Student: The target is a DUF7832 domain-containing protein from Neisseriaceae: MHYDHISFHLDNYPQDLAPQQAAHHIGYYYAWAVSQNLHSEAASRLPTFHLLKNGYISGTTFVLSELGGGIDETCFNELGNRFTQYYYEDEDEGYGHFINDYFQALDLDSESGFYRTADAPEIQQKLNIVFQAAFEKWRNSLQ

The starting nanobody, numbered sequentially, is: QVQLQESGGGLVQPGGSLRLSCAASGTSGRIFNMGWYRQAPGKERELVASIRLFRPDKYAESVEGRFTISRDNVKNTLYLQMNSLKPEDTAMYYCRDRLTDSWGQGTQVTVSS

This is the structural model for those sequences.
């Protein structure tokens, strides 16, 4: 079962955007997760994994080329799955803490603007700070 | 900083209708990821209805089919249309912006015969 996939977003998707733009938020999250070693052993064996980890390709590129356009439980180790289920997949309120942080960090005000966010290193750096803060807060709350 | 102001509460007979409004100010954004909550005397605050990004609107079982949540992004206003009201719907009603975790002051709804 996927946590997220580009195909989940194509209903009511902006008609002037390529479908691959729906992978940007997914890619940003996964690239951060890799930087924190939250990825699975299986993911680390994918052909371009080291390019992602070393910053030569974006999370979007990796998600589209190696993960089939989405993320699921097989993409993460045990700790990564626990955090992703908490942060990214929030069943009770309808949306996860991830989407709230993403919108706030990028000053987004619409679903259309959400999909128009570029795939850029400076955005990744900004989001990494936000994701890391959420991860540290969550991890501390487990004690 | 987001400020939320509820209105439209009042006294109504069972079977009646009310429309609640929640005006949002202090934000540059459109209304999204917001919800209505209620708290009856002696009870915990509970979700009534919420607008969800990328998912259908959510309703508490006790109000499904009777209440309708909606929004006007031009007016930056969230609405709750409440039909077929019951005495059990008596509560203070609050709107919440889940993006900023902001709450309004509330508007009282009283359903009595």
């Amino acid at each position: 079962m996927h946590y997220d996939h580009i195909s989940f977003h194509l209903d009511n998707y902006p008609q002037d955007l390529a479908p691959q733009q729906a992978a940007h938020h997914i890619g940003y999250y996964y690239a951060w997760a890799v930087s924190q070693n939250l990825h699975s052993e299986a993911a680390s064996r994918l052909p371009t994994f080291h390019l992602l980890k070393n910053g030569y390709i974006s999370g979007t590129t990796f998600v589209l080329s190696e993960l089939g356009g989405g993320i699921d439980e097989t993409c993460f180790n045990e700790l990564g799955n626990r955090f992703t289920q908490y942060y990214y997949e929030d069943e009770d309120e309808g949306y996860g803490h991830f989407i709230n942080d993403y919108f706030q960090a990028l000053d987004l005000d619409s679903e259309s603007g959400f999909y128009r966010t570029a795939d850029a290193p400076e955005i990744q750096q900004k989001l990494n700070i936000v994701f890391q803060a959420a991860f540290e807060k969550w991890r501390n709350s487990l004690q | 900083q987001v400020q939320l102001q509820e209105s439209g509460g009042g006294l109504v007979q069972p079977g009646g209708s009310l429309r609640l409004s929640c005006a949002a100010s202090g934000t540059s954004g459109r209304i999204f990821n917001m919800g209505w909550y209620r708290q009856a005397p002696g009870k915990e605050r509970e979700l009534v209805a919420s607008i969800r990004l990328f998912r259908p609107d959510k309703y508490a079982e006790s109000v499904e089919g009777r209440f309708t949540i909606s929004r006007d992004n031009v007016k930056n206003t969230l609405y709750l249309q409440m039909n077929s009201l019951k005495p059990e719907d008596t509560a203070m009603y609050y709107c919440r912006d889940r993006l900023t975790d902001s709450w309004g002051q509330g508007t009282q709804v009283t359903v009595s015969s």

Tutor: All structures and binding effects here are computed, with nothing measured experimentally.

Student: What do p.Arg30Lys and p.Phe32Ile do together in the binder's CDR1?

Tutor: They are predicted to be neutral, so the parent sequence stays. It has no reliable pose, whereas here Lys30 forms a salt bridge with target Asp107 and Ile32 meets target Phe103, without apparent benefit.

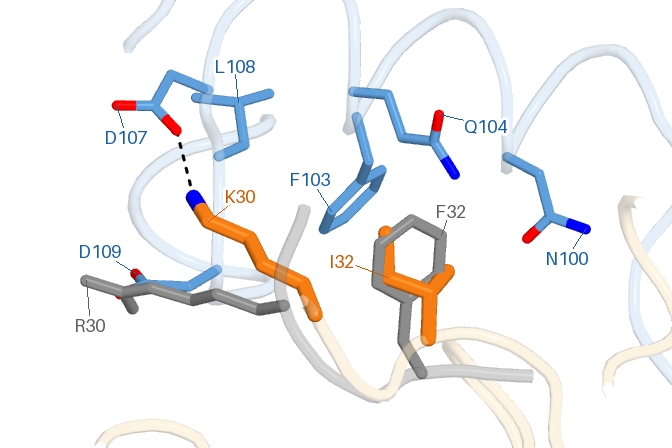
Binder substitutions p.Arg30Lys and p.Phe32Ile near target Phe103 and Asp107, with old side chains gray, new ones orange and target residues blue. The close-ups each come from a single predicted structure, whose polar contacts are dashed; the text follows the consensus of the predictions, so the two can differ.

Student: And p.Phe32Trp?

Tutor: Predicted binding is about unchanged. The larger ring lies against target Phe103, Ser110 and Glu111, but extra bulk seems insufficient.

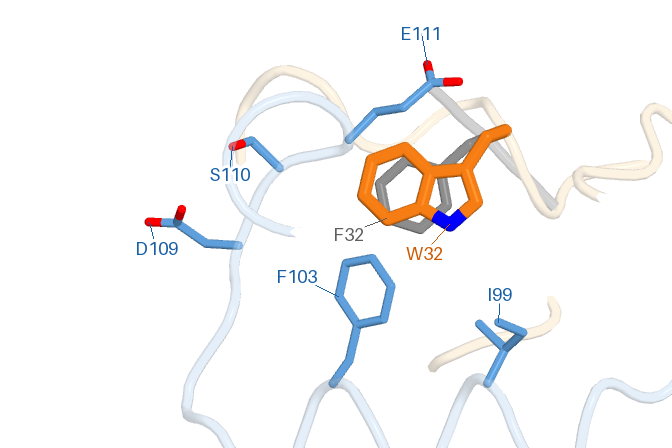
p.Phe32Trp near target Phe103, Ser110 and Glu111.

Student: What about p.Leu53Asp in CDR2?

Tutor: It is predicted to weaken binding. Neither version docks convincingly, so contacts cannot explain the cost of replacing a hydrophobic side chain with an acid.

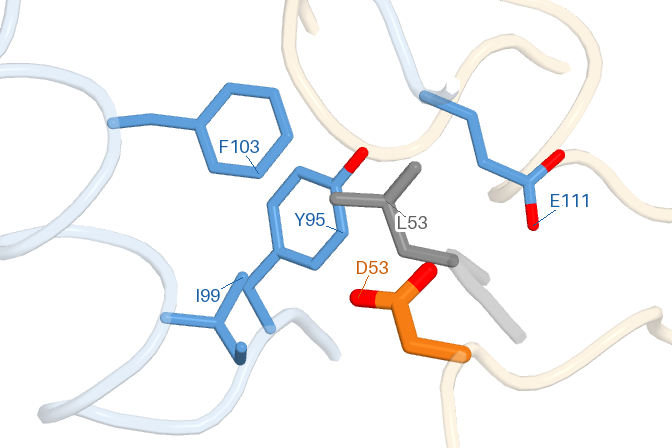
p.Leu53Asp with target Tyr95, Ile99, Phe103 and Glu111.

Student: Does p.Ser28His in CDR1 matter?

Tutor: It is predicted to be neutral, and the pose remains uncertain.

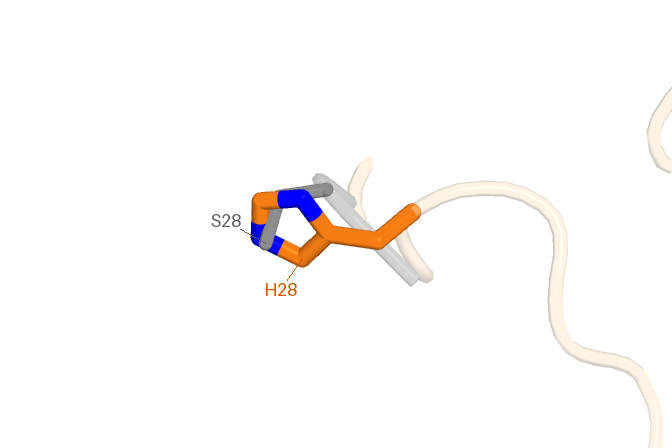
p.Ser28His, with no target residue close enough to draw.

Student: How about p.Arg30Asn with p.Leu53Val?

Tutor: That is a predicted loss. With no dependable pose before or after, I cannot blame either the lost charge or the shorter side chain.

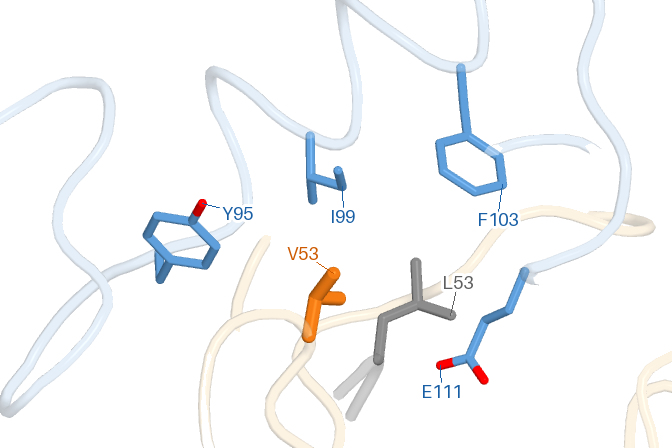
p.Leu53Val with target Tyr95, Ile99, Phe103 and Glu111.

Student: And p.Arg52Asn in CDR2?

Tutor: Predicted binding hardly moves. Asn52 finds no consistent partner on the target, and the parent sequence is still the starting one.

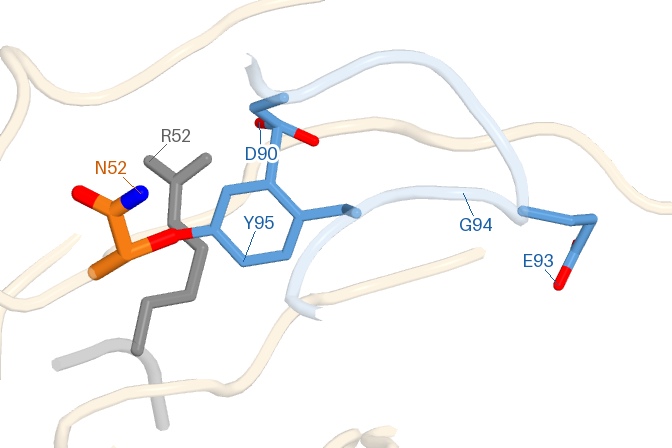
p.Arg52Asn with target Asp90, Glu93, Gly94 and Tyr95.

Student: What happens with p.Phe32Ile plus p.Phe54Gly?

Tutor: They bring a predicted gain, and both enter the parent sequence. A defined pose emerges, with Ile32 against target Phe103, Ser110 and Glu111, while CDR2's Gly54 grazes target Phe8, His9, Tyr95 and Tyr115. Removing the ring may let the loop settle closer, though neither substitution is tested alone.

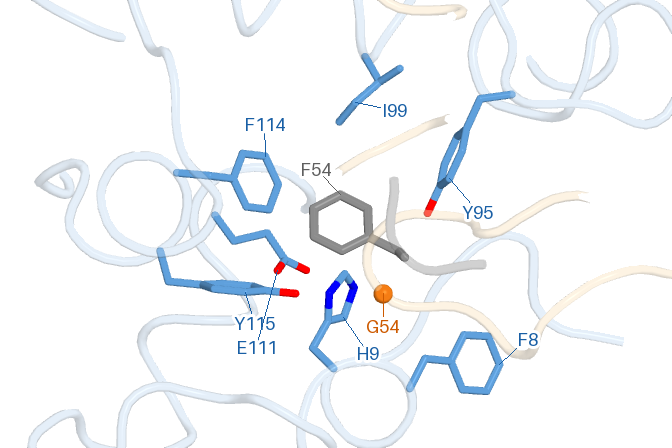
p.Phe54Gly with target Phe8, His9, Tyr95 and Tyr115.

Student: What does p.Arg30Glu do?

Tutor: It is predicted to strengthen binding and is carried forward. Arg30 only brushes target Asp109, whereas Glu30 rests on target Ser110 and hydrogen-bonds to the Glu111 backbone, which plausibly suits a carboxylate despite the acidic surroundings. Binder Arg52 also gains hydrogen bonds to the backbone of target Asp92 and Glu93, and binder Lys58 a salt bridge to that glutamate.

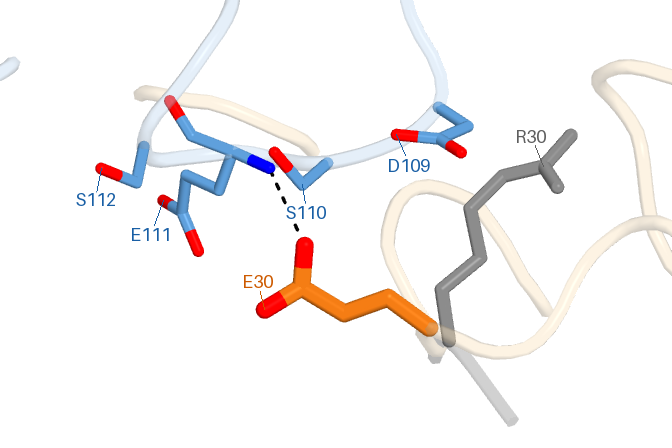
p.Arg30Glu with target Asp109, Ser110 and Glu111.

Student: And p.Arg98Leu with p.Leu99Phe in CDR3?

Tutor: The pair is predicted to be deleterious. Binder residue 98 trades target Asp92 for Tyr95 and a backbone hydrogen bond to Asn100, while Phe99 keeps leucine's partners, target Ile99, Asn100 and Phe103. Binder Leu47 leaves target Asp92 and binder Arg52 loses its backbone bonds, perhaps outweighing the new contacts.

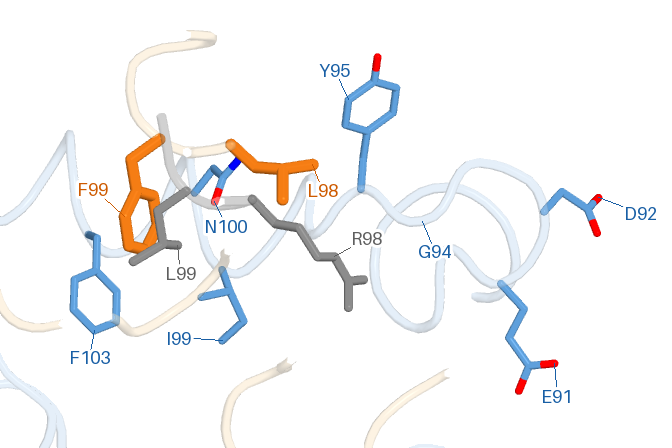
p.Arg98Leu and p.Leu99Phe with target Asp92, Tyr95, Ile99, Asn100 and Phe103.

Student: What about p.Arg55Asn in CDR2?

Tutor: It causes a large predicted loss. Arg55 hydrogen-bonds to the backbone of target Tyr3, while Asn55, probably too short to reach, lies on target Tyr95. Binder Leu47 and Arg52 also lose their hold around target Asp92.

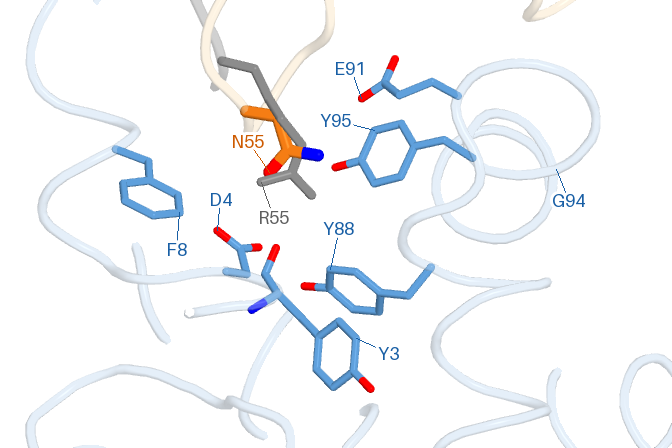
p.Arg55Asn with target Tyr3, Asp4 and Tyr95.

Student: How do p.Arg52Gln and p.Gly54Asp fare?

Tutor: They are predicted to weaken binding sharply, and no reliable pose survives. Glutamine may not replace arginine's bonds to the target backbone, and aspartate may crowd glycine's spot beside target Phe8, His9 and Tyr115.

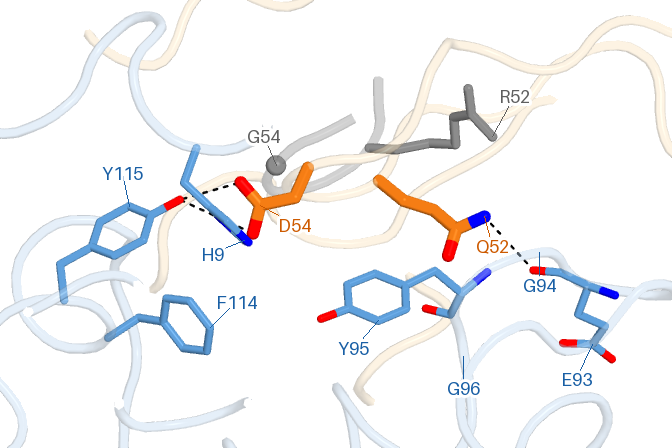
p.Arg52Gln and p.Gly54Asp with target His9, Glu93 and Tyr115.

Student: And p.Ile32Asp, p.Gly54Ala and p.Arg55Leu together?

Tutor: The predicted loss is large, and the pose becomes uncertain. An acid replaces the hydrophobic contact with target Phe103, a methyl group fills glycine's space, and the side chain bonding to target Tyr3 disappears. Any of these could contribute.

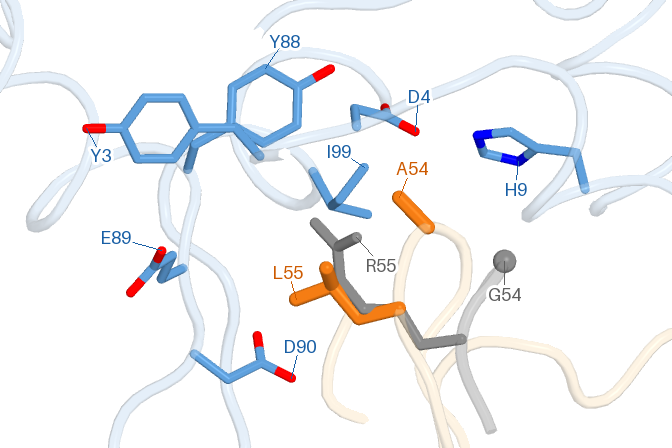
p.Gly54Ala and p.Arg55Leu with target Tyr3, Asp4 and His9.

Student: What does p.Ile32Met do?

Tutor: It is predicted to be deleterious. Methionine keeps target Phe103 and Ser110 and adds Glu111, but binder Leu47 and Arg52 release the target's Asp92 region. The longer, flexible side chain may seat the binder differently.

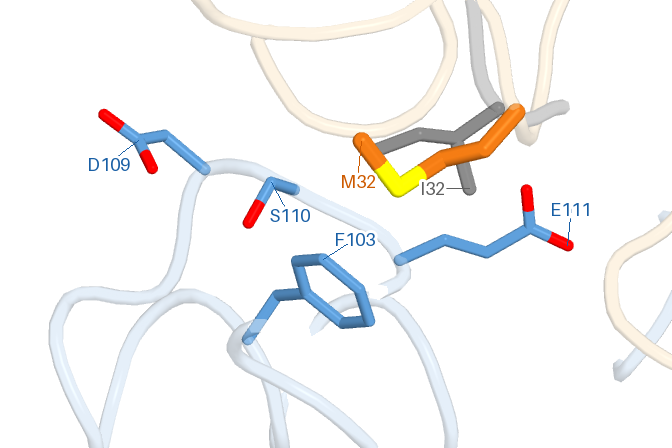
p.Ile32Met with target Phe103, Ser110 and Glu111.

Student: And p.Leu99Thr?

Tutor: Here there is a predicted loss. Thr99 retains target Phe103 and makes a backbone hydrogen bond to Asn100, but no longer reaches target Ile99, suggesting too little hydrophobic surface. Binder Arg52 and Lys58 also lose their bonds around target Glu93.

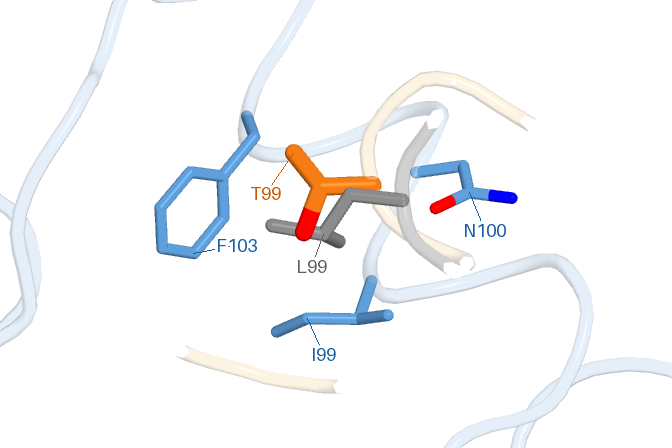
p.Leu99Thr with target Ile99, Asn100 and Phe103.

Student: What about p.Leu53Gly, p.Gly54Leu and p.Arg98Leu?

Tutor: Together they are predicted to be strongly deleterious, leaving no trustworthy pose. In the parent sequence, Leu53 nestles among target Tyr95, Ile99, Phe103, Glu111 and Phe114. Emptying that largely hydrophobic site is a plausible cause, but added bulk at binder position 54 or losing Arg98's contact with target Asp92 could also matter.

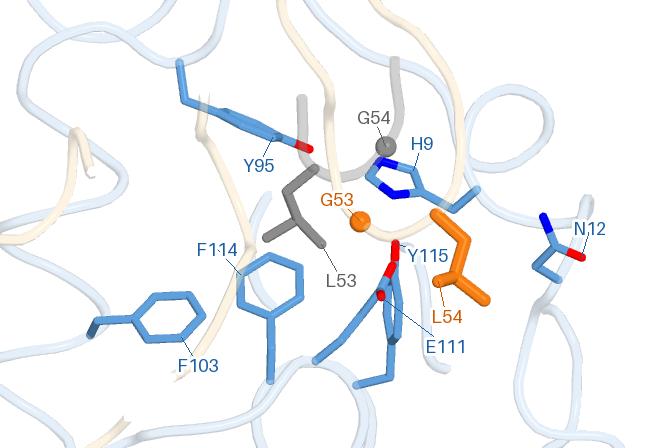
p.Leu53Gly and p.Gly54Leu, overlaid on the parent pose, with target His9, Phe103, Phe114 and Tyr115.

Student: How about p.Arg52Met with p.Leu99Glu?

Tutor: They are predicted to weaken binding greatly. The pose shifts, and Met52 touches target Gly96 and Ile99 in place of arginine's hydrogen bonds. Glu99 keeps only target Asn100, probably because a charge suits the neighbouring Ile99 and Phe103 poorly.

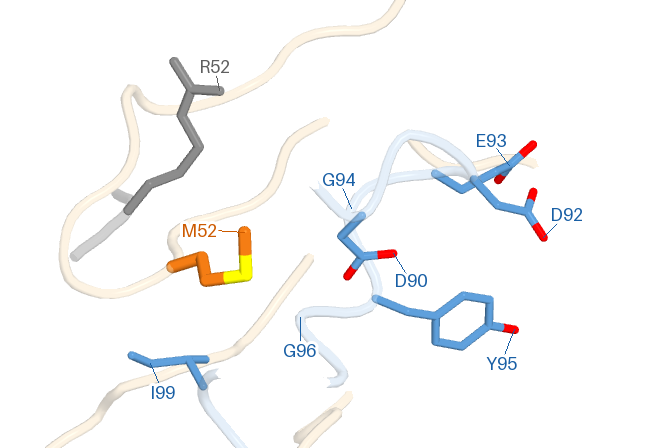
p.Arg52Met with target Asp92, Glu93, Gly96 and Ile99.

Student: And p.Gly29Arg with p.Arg98Leu and p.Leu99Phe?

Tutor: This variant is predicted to be beneficial and becomes the parent sequence. Where Gly29 has no stable partner, CDR1's Arg29 lies against target Asp109. Leu98 moves from target Asp92 to Tyr95, and Phe99 covers target Ile99, Asn100 and Phe103, adding a backbone hydrogen bond to Asn100. The pose shifts, bringing binder Leu53 onto target Tyr115, while binder Leu47 and Arg52 give up the Asp92 region. Since the CDR3 pair alone is a predicted loss, Arg29 makes the difference in this background, perhaps by complementing the acidic loop.

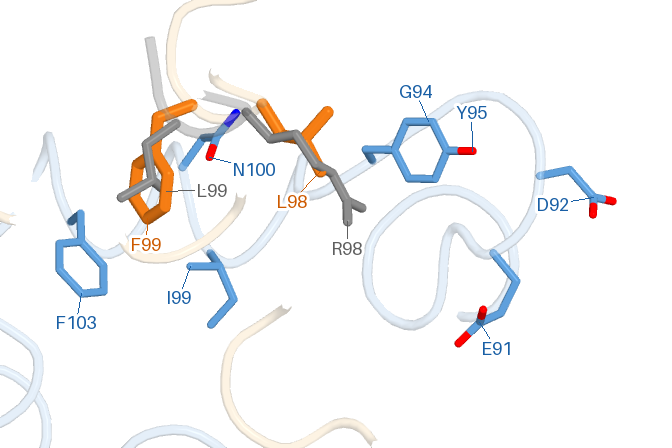
p.Arg98Leu and p.Leu99Phe with target Tyr95, Ile99, Asn100 and Phe103.

Student: What of p.Ser28Lys, p.Arg52Tyr and p.Phe99Tyr?

Tutor: They give a predicted loss. Lys28 turns serine's faint contact with target Asp109 into a salt bridge, but Tyr52 forfeits arginine's salt bridge to target Glu91 and merely skims Gly94 and Tyr95. Tyr99 loses target Ile99 and the backbone bond to Asn100. These losses seem to outweigh the new ion pair.

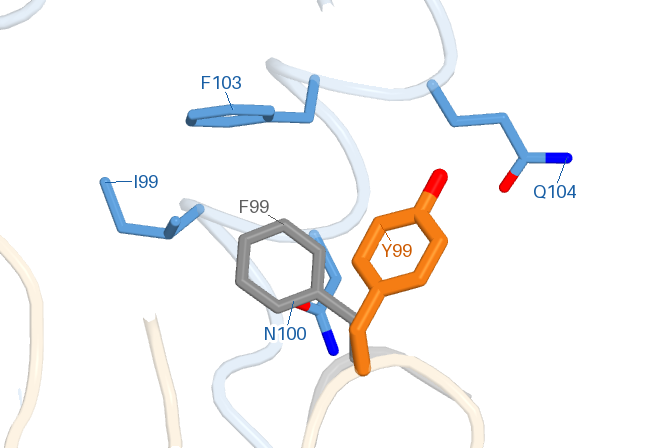
p.Phe99Tyr with target Ile99, Asn100 and Phe103.

Student: Which design is best overall?

Tutor: The one carrying p.Gly29Arg, p.Arg30Glu, p.Phe32Ile, p.Phe54Gly, p.Arg98Leu and p.Leu99Phe. It shows a large predicted gain over the start, with moderate confidence in its interface: QVQLQESGGGLVQPGGSLRLSCAASGTSREIINMGWYRQAPGKERELVASIRLGRPDKYAESVEGRFTISRDNVKNTLYLQMNSLKPEDTAMYYCRDLFTDSWGQGTQVTVSS

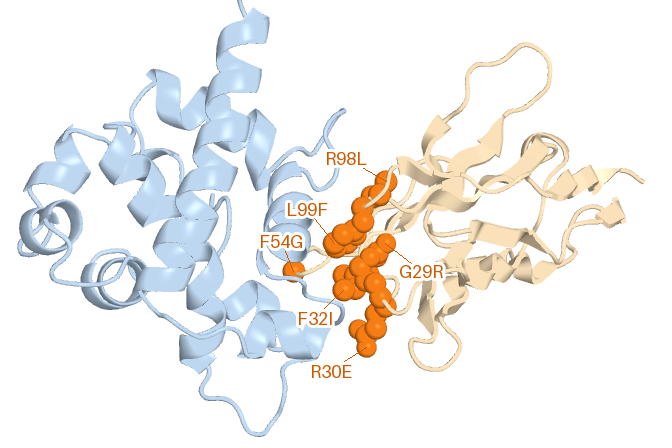
The final complex, with the target pale blue, the binder pale orange and side chains that differ from the start as orange spheres.

Student: So what does this target want from a binder?

Tutor: The predictions favor a hydrophobic centre, with binder Ile32, Leu53 and Phe99 around target Phe103, the last two also on target Ile99, and binder Leu98 on target Tyr95. Leu98 and Phe99 pay off only alongside Arg29. Binder position 54 seems best as glycine, although its replacements all come with other substitutions.

Around that centre, the predictions favor arginines: binder Arg29 by target Asp109, Arg52 and framework Arg71 in salt bridges with target Glu91 and Glu111 respectively, and Arg55 reaching the target's Tyr3 backbone. Positive charge is not favored everywhere, since binder position 30 prefers glutamate, which bonds to the target backbone despite the like charge of Glu111 nearby.

They argue against acids at binder positions 32, 53 and 99, smaller side chains at 53, 55 and 99, methionine at 32, and added bulk at 54.